The target was a muconolactone isomerase domain-containing protein from Phaeodactylibacter, possibly just one domain of it. The site combined a helical face, nearby strands and flanking loops, and the binder was a 65-residue miniprotein. All structures and binding effects were predicted by computation, not measured.

Target sequence: MIEFDLPQTFDEEFMALIPKQRYIINTMLADGRVKAYSLSMDRSKLWAIMTGTSEFEVMENIAQLPLSEYMSPNISELMFHNTSDAVMQFSLN

Starting binder: SPSSEALEKLRALLYDLIFGAPFNAGDDEDDEEFWKEYRKLVKKVMKNPSEEAIEELIELLRSQQ

Here is the predicted structure of the unmutated complex.
Amino acid sequence: MIEFDLPQTFDEEFMALIPKQRYIINTMLADGRVKAYSLSMDRSKLWAIMTGTSEFEVMENIAQLPLSEYMSPNISELMFHNTSDAVMQFSLN
Amino acid sequence: SPSSEALEKLRALLYDLIFGAPFNAGDDEDDEEFWKEYRKLVKKVMKNPSEEAIEELIELLRSQQ
Repeated sequence: MIEFDLPQTFDEEFMALIPKQRYIINTMLADGRVKAYSLSMDRSKLWAIMTGTSEFEVMENIAQLPLSEYMSPNISELMFHNTSDAVMQFSLN
Repeated sequence: SPSSEALEKLRALLYDLIFGAPFNAGDDEDDEEFWKEYRKLVKKVMKNPSEEAIEELIELLRSQQ
């Protein structure tokens, strides 16, 4: 489990990195390095479940994110991560 | 200089863009046009961070909602 503190301000470099950031995070979802992520309603925090053989591997993958220098990760190693694949996600329109 | 209200709207939309629902089938022609326009407007903001430039970028991001 990684908790990212997200910046309250941004600059032009932040905006320029967004296309690459989206590409890299979607690649990590597709190959299973990221299992899930959630954004807080106020956009101050992002939580992610990441896989890795060590904390070092997880840190290396975090460092590949283009916006990694804007985010402050706090890593907690999990014994397990249970999820319900039978529960449908609800769309709130 | 741009208002704090415009900057906060843009911040929220940028995070929604980064972490929102992934675009399905990443070869959509509309996605290509969107990112081209996005980069153009970001360059405009980088050159002159005006209220008008910020609002143009806000409008682009809202069109994806």

The binder's first helix lay against target F10, F14, M15 and I18, with target R22 and R43 on either side, while its second helix covered target E12, M15 and P19. Each step mutated the parent, the best design so far, and was compared with it.

The variant L14V/I18L, both in the first helix, was predicted to lower affinity. Binder L14 had packed against target F10, M15 and I18, whereas the shorter valine only grazed the surface. The new leucine at 18 traded target F14 for Q21 and L67, and binder L10 lost target F10. Looser hydrophobic packing was a plausible cause.

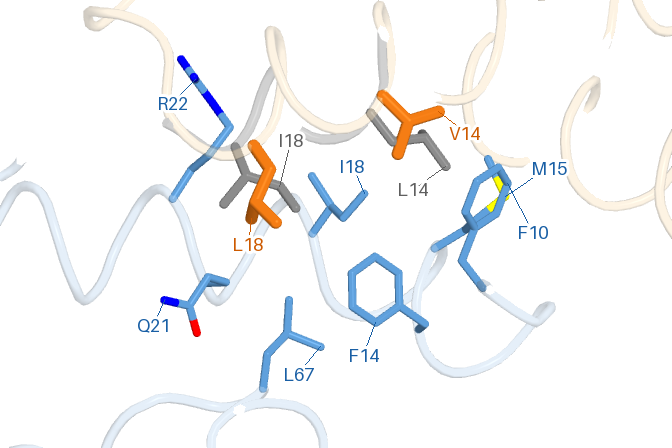
L14V/I18L near target F10, F14, M15 and I18, with old side chains in gray, new ones in orange and target residues in blue. Each close-up shows one of several predicted models, with close polar atoms joined by dashes; some don't hold up in repeat predictions, and the text doesn't count them.

For M46A, in the second helix, the prediction was enhanced affinity, and it became the parent. Both methionine and alanine touched target E12, so the contacts did not explain the gain, though a long, greasy side chain may have been a poor neighbour for a carboxylate.

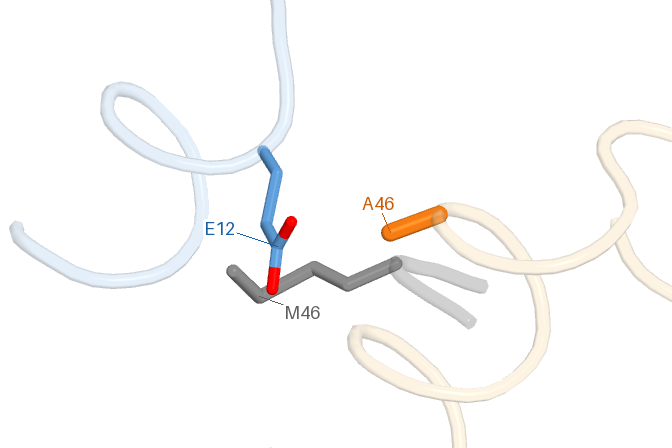
M46A beside target E12.

L10F/L57I weakened predicted binding. In the first helix, the phenylalanine kept target F10 and added M15; in the third, position 57 lost its marginal contact with M15. The extra aromatic reach brought no net benefit in this pairing.

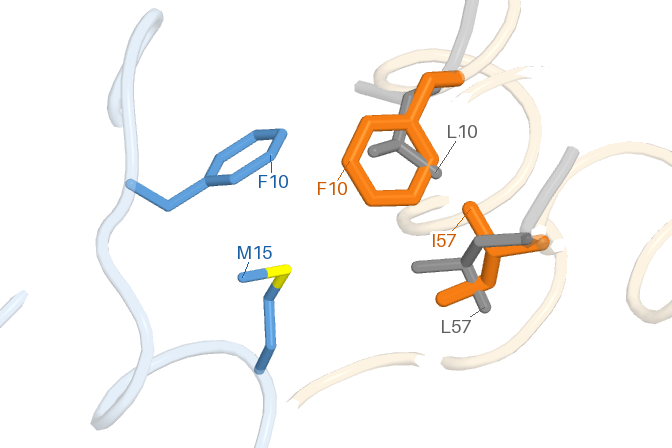
L10F/L57I with target F10 and M15.

With L7F/L14A, the binder was expected to hold the target far more loosely. It could not be placed reliably, so there were no new contacts to read. Binder L7 had only brushed target F10, making removal of the well-packed L14 side chain the likelier culprit.

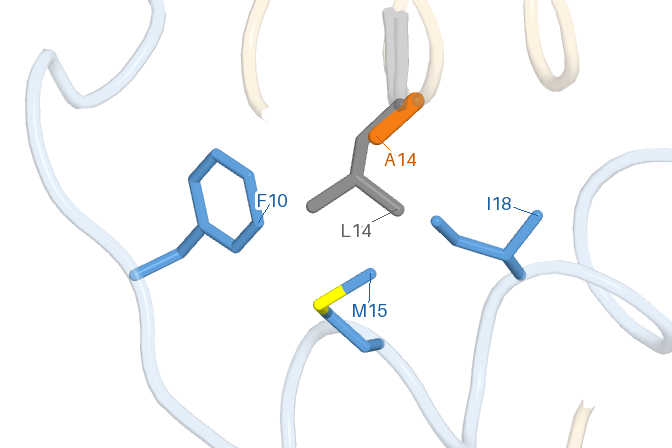
L14A with target F10, M15 and I18.

The L14V/K43P variant lost affinity in the model. Valine retained only target F10, and binder L10 again lost its contact there. Position 43 skimmed target E12 before and after, but proline may also have strained the second helix.

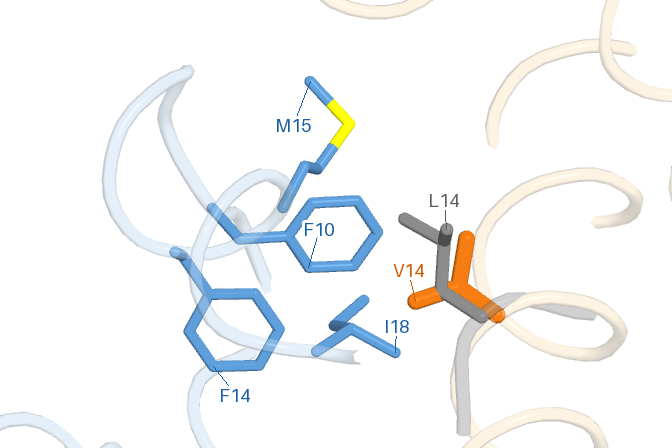
L14V with target F10, F14, M15 and I18.

Predicted binding after R11A was weaker. From the first helix, the arginine had hydrogen-bonded to the backbone of target P7, Q8, D42 and R43, bridging two loops. Alanine kept only packing on target F10, and a new backbone bond from binder A12 to target R43 evidently did not compensate. This single mutation argued for a long hydrogen-bond donor here.

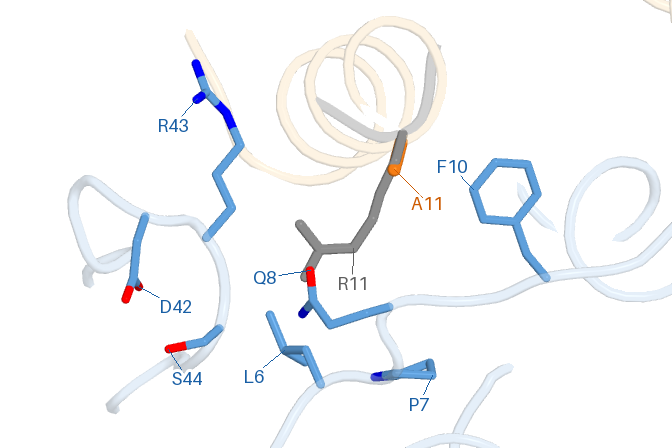
R11A with target P7, Q8, F10, D42 and R43.

A12D/L17Y, both in the first helix, came out as affinity-lowering in the calculation. The aspartate made a salt bridge with target R43, and the tyrosine still packed on target I18 and R22. However, binder R11 lost its backbone bonds to target P7, D42 and R43, so the new ion pair may have come at the expense of an existing network.

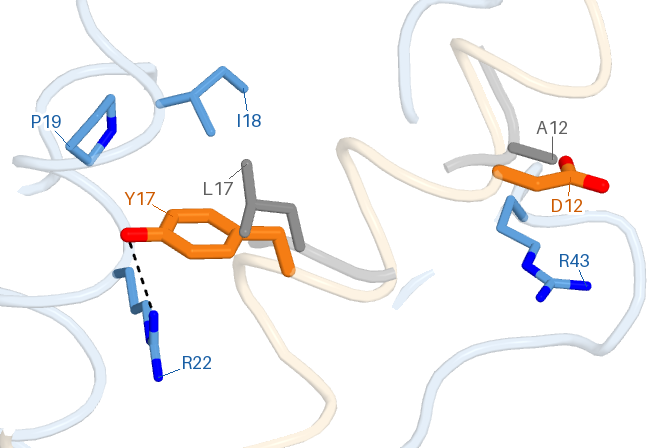
A12D/L17Y with target I18, R22 and R43.

The computed effect of F23Q was roughly neutral, and the parent stayed. This loop phenylalanine had rested on target R22, while glutamine found no stable partner, suggesting that the contact contributed little.

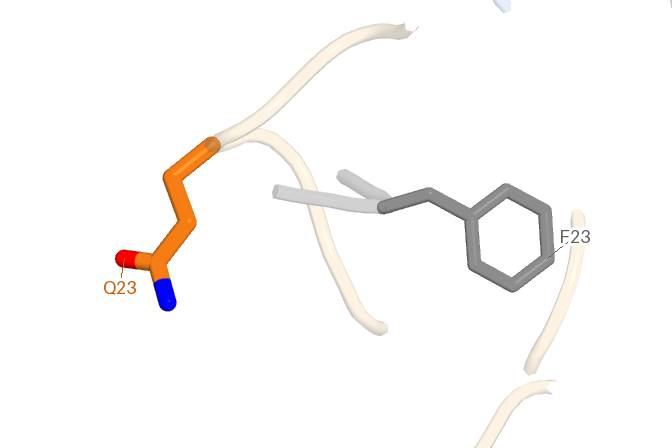
F23Q, with the old binder laid onto the new pose and no target residue close enough to draw.

R11I/Y15D sharply weakened predicted binding and left no trustworthy model of the complex. Isoleucine could not supply arginine's hydrogen bonds. Aspartate put a charge where binder Y15, a helical turn away, had packed against target L6, F14 and R43. Either change could have been damaging.

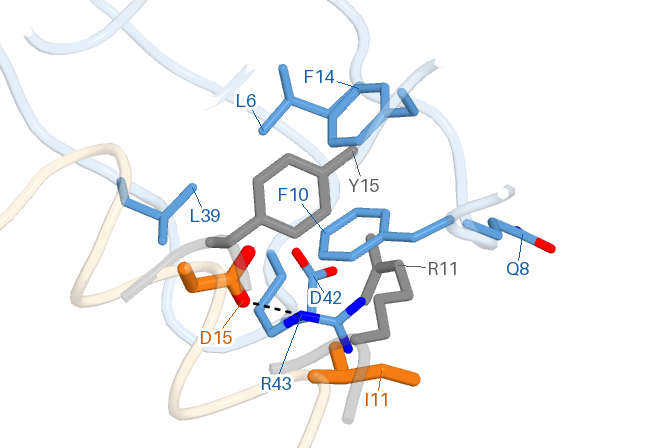
R11I/Y15D with target L6, Q8, F10, F14 and R43.

With I18A/G20A, the binder was predicted to bind more tightly, and both mutations were carried forward. Alanine at 18 gave up target F14 but kept target I18, and loop position 20 now brushed target L39 instead of Y37. Binder Y15 gained backbone bonds to target Q8 and T9, while R11 lost those to P7, D42 and R43. Less bulk at 18 may have let the helix settle differently, or replacing glycine may have stiffened the loop.

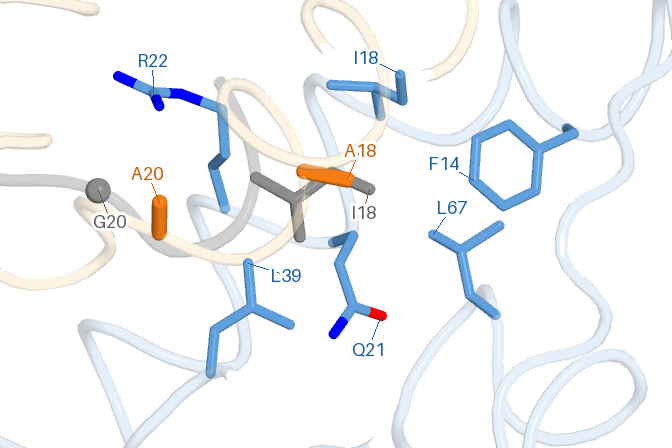
I18A/G20A with target F14, I18 and L39.

The Y15L/A25P variant gained predicted affinity and became the parent. Leucine kept target F14 and R43 but shed the tyrosine's contacts with L6, Q8 and T9. The loop proline no longer touched target N26, and binder F19 lost some packing. Binder R11, however, regained the backbone of target P7 and R43. Perhaps leucine left it more room, or proline steadied the loop; the two mutations were not separated.

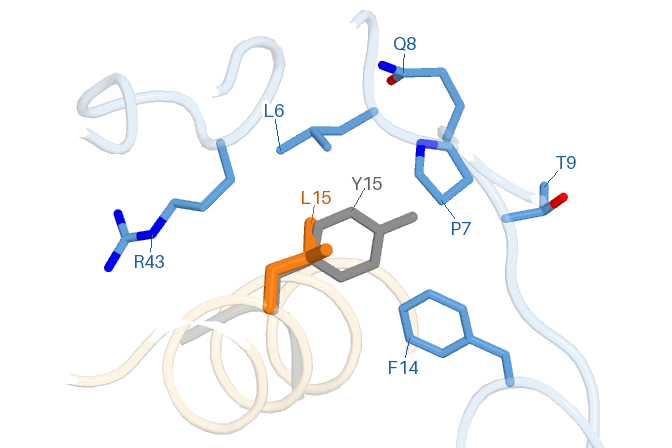
Y15L with target L6, P7, Q8, T9, F14 and R43.

Computed binding after L17Y/Y38F was much weaker. Tyrosine at 17 reproduced leucine's contacts with target I18 and R22. In the second helix, phenylalanine still packed on target M15 and P19 but lacked the hydroxyl that had bonded to the M15 backbone. That loss may have contributed, along with binder F19 slipping off target L6 and M71.

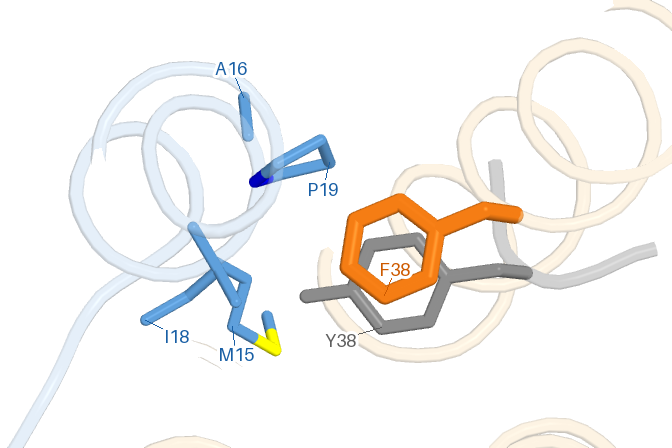
Y38F with target M15, A16, I18 and P19.

The model marked L15Q/D28E as strongly affinity-lowering. Glutamine bonded to the backbone of target P7 but abandoned F14, and binder R11 lost its hold on target P7 and R43. In the loop, binder D28 had formed a salt bridge with target R22, which glutamate failed to keep despite having the same charge. Both hydrophobic packing and ion pairing may have suffered.

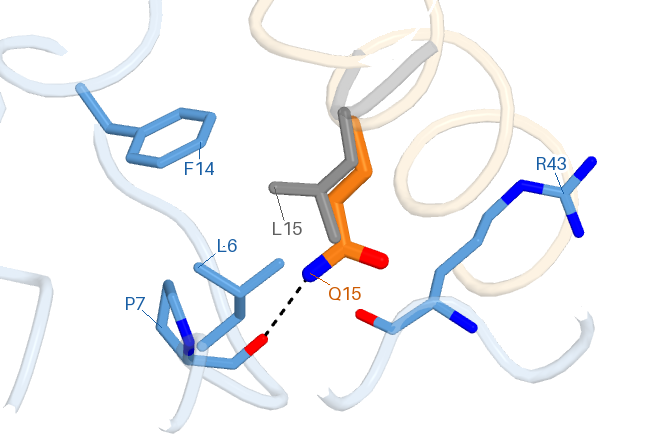
L15Q with target L6, P7, F14 and R43.

For L7Q/L17Y, the prediction was greatly reduced affinity. Neither position changed partners, and glutamine skimmed target F10 just as leucine had. Elsewhere, binder F19 lost target M71 and binder W35 lost target R22, but the contacts hardly explained so large a drop.

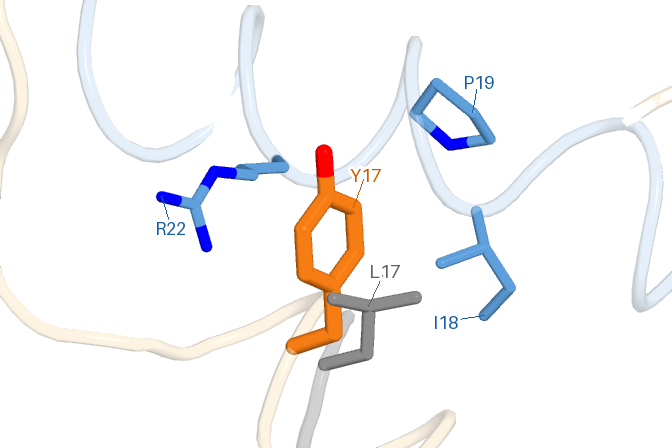
L17Y with target I18, P19 and R22.

L17Y/K47R weakened modelled binding. Position 47, in the second helix, had no lasting target contact with either side chain, which pointed suspicion at the tyrosine. It kept leucine's partners, yet binder F19 again lost target M71. Every variant carrying L17Y had fared worse, hinting that the ring fitted poorly, although it was never tried alone.

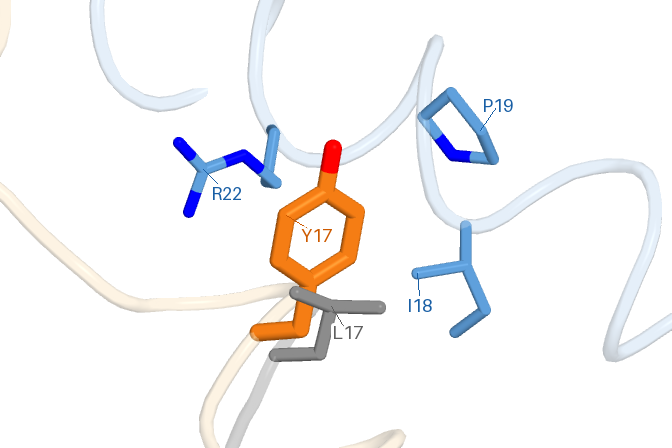
L17Y alongside target I18, P19 and R22.

With L7F/L14F, the binder was expected to bind more loosely. Both rings packed on target F10, and the one at 14 added target F14 while keeping M15 and I18. More contact did not mean a better fit. Since smaller and larger replacements at 14 had both fared worse, always alongside another mutation, leucine seemed the best-matched size.

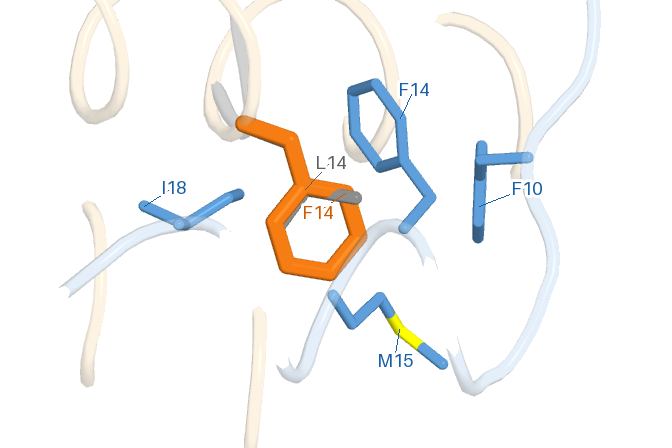
L14F with target F10, F14, M15 and I18.

The best design overall carried Y15L/I18A/G20A/A25P/M46A. It was predicted to bind far better than the start, with a confidently modelled interface.

Final binder: SPSSEALEKLRALLLDLAFAAPFNPGDDEDDEEFWKEYRKLVKKVAKNPSEEAIEELIELLRSQQ

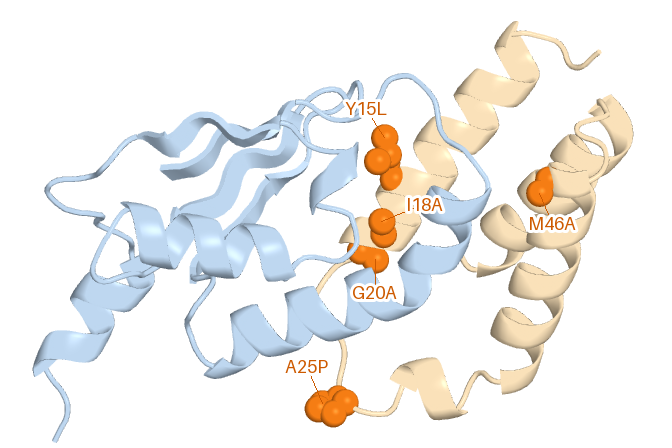
The final complex, with the target in pale blue, the binder in pale orange and side chains that differ from the start as orange spheres.

The predictions favored a hydrophobic first-helix face of moderate bulk: binder leucines at 10, 14, 15 and 17 against target F10, F14, M15, I18 and R22, with alanine at 18. Binder F19, packed on target L6, Q21, L46 and M71, and W35, on target P19 and R22, extended that surface, though neither was mutated. Around it, the favored polar anchors were binder R11 to the target's loop backbone, Y38 to the backbone of target M15, and the salt bridges from binder D16 to target R43 and binder D28 to target R22. Of these, only R11 was tested alone.

The models also preferred alanine at binder 46 and, as parts of pairs, alanine at 20 and proline at 25. They disfavored removing R11, along with combinations that resized L14, put a ring at 10 or 17, placed aspartate or glutamine at 15, removed the Y38 hydroxyl or lengthened D28.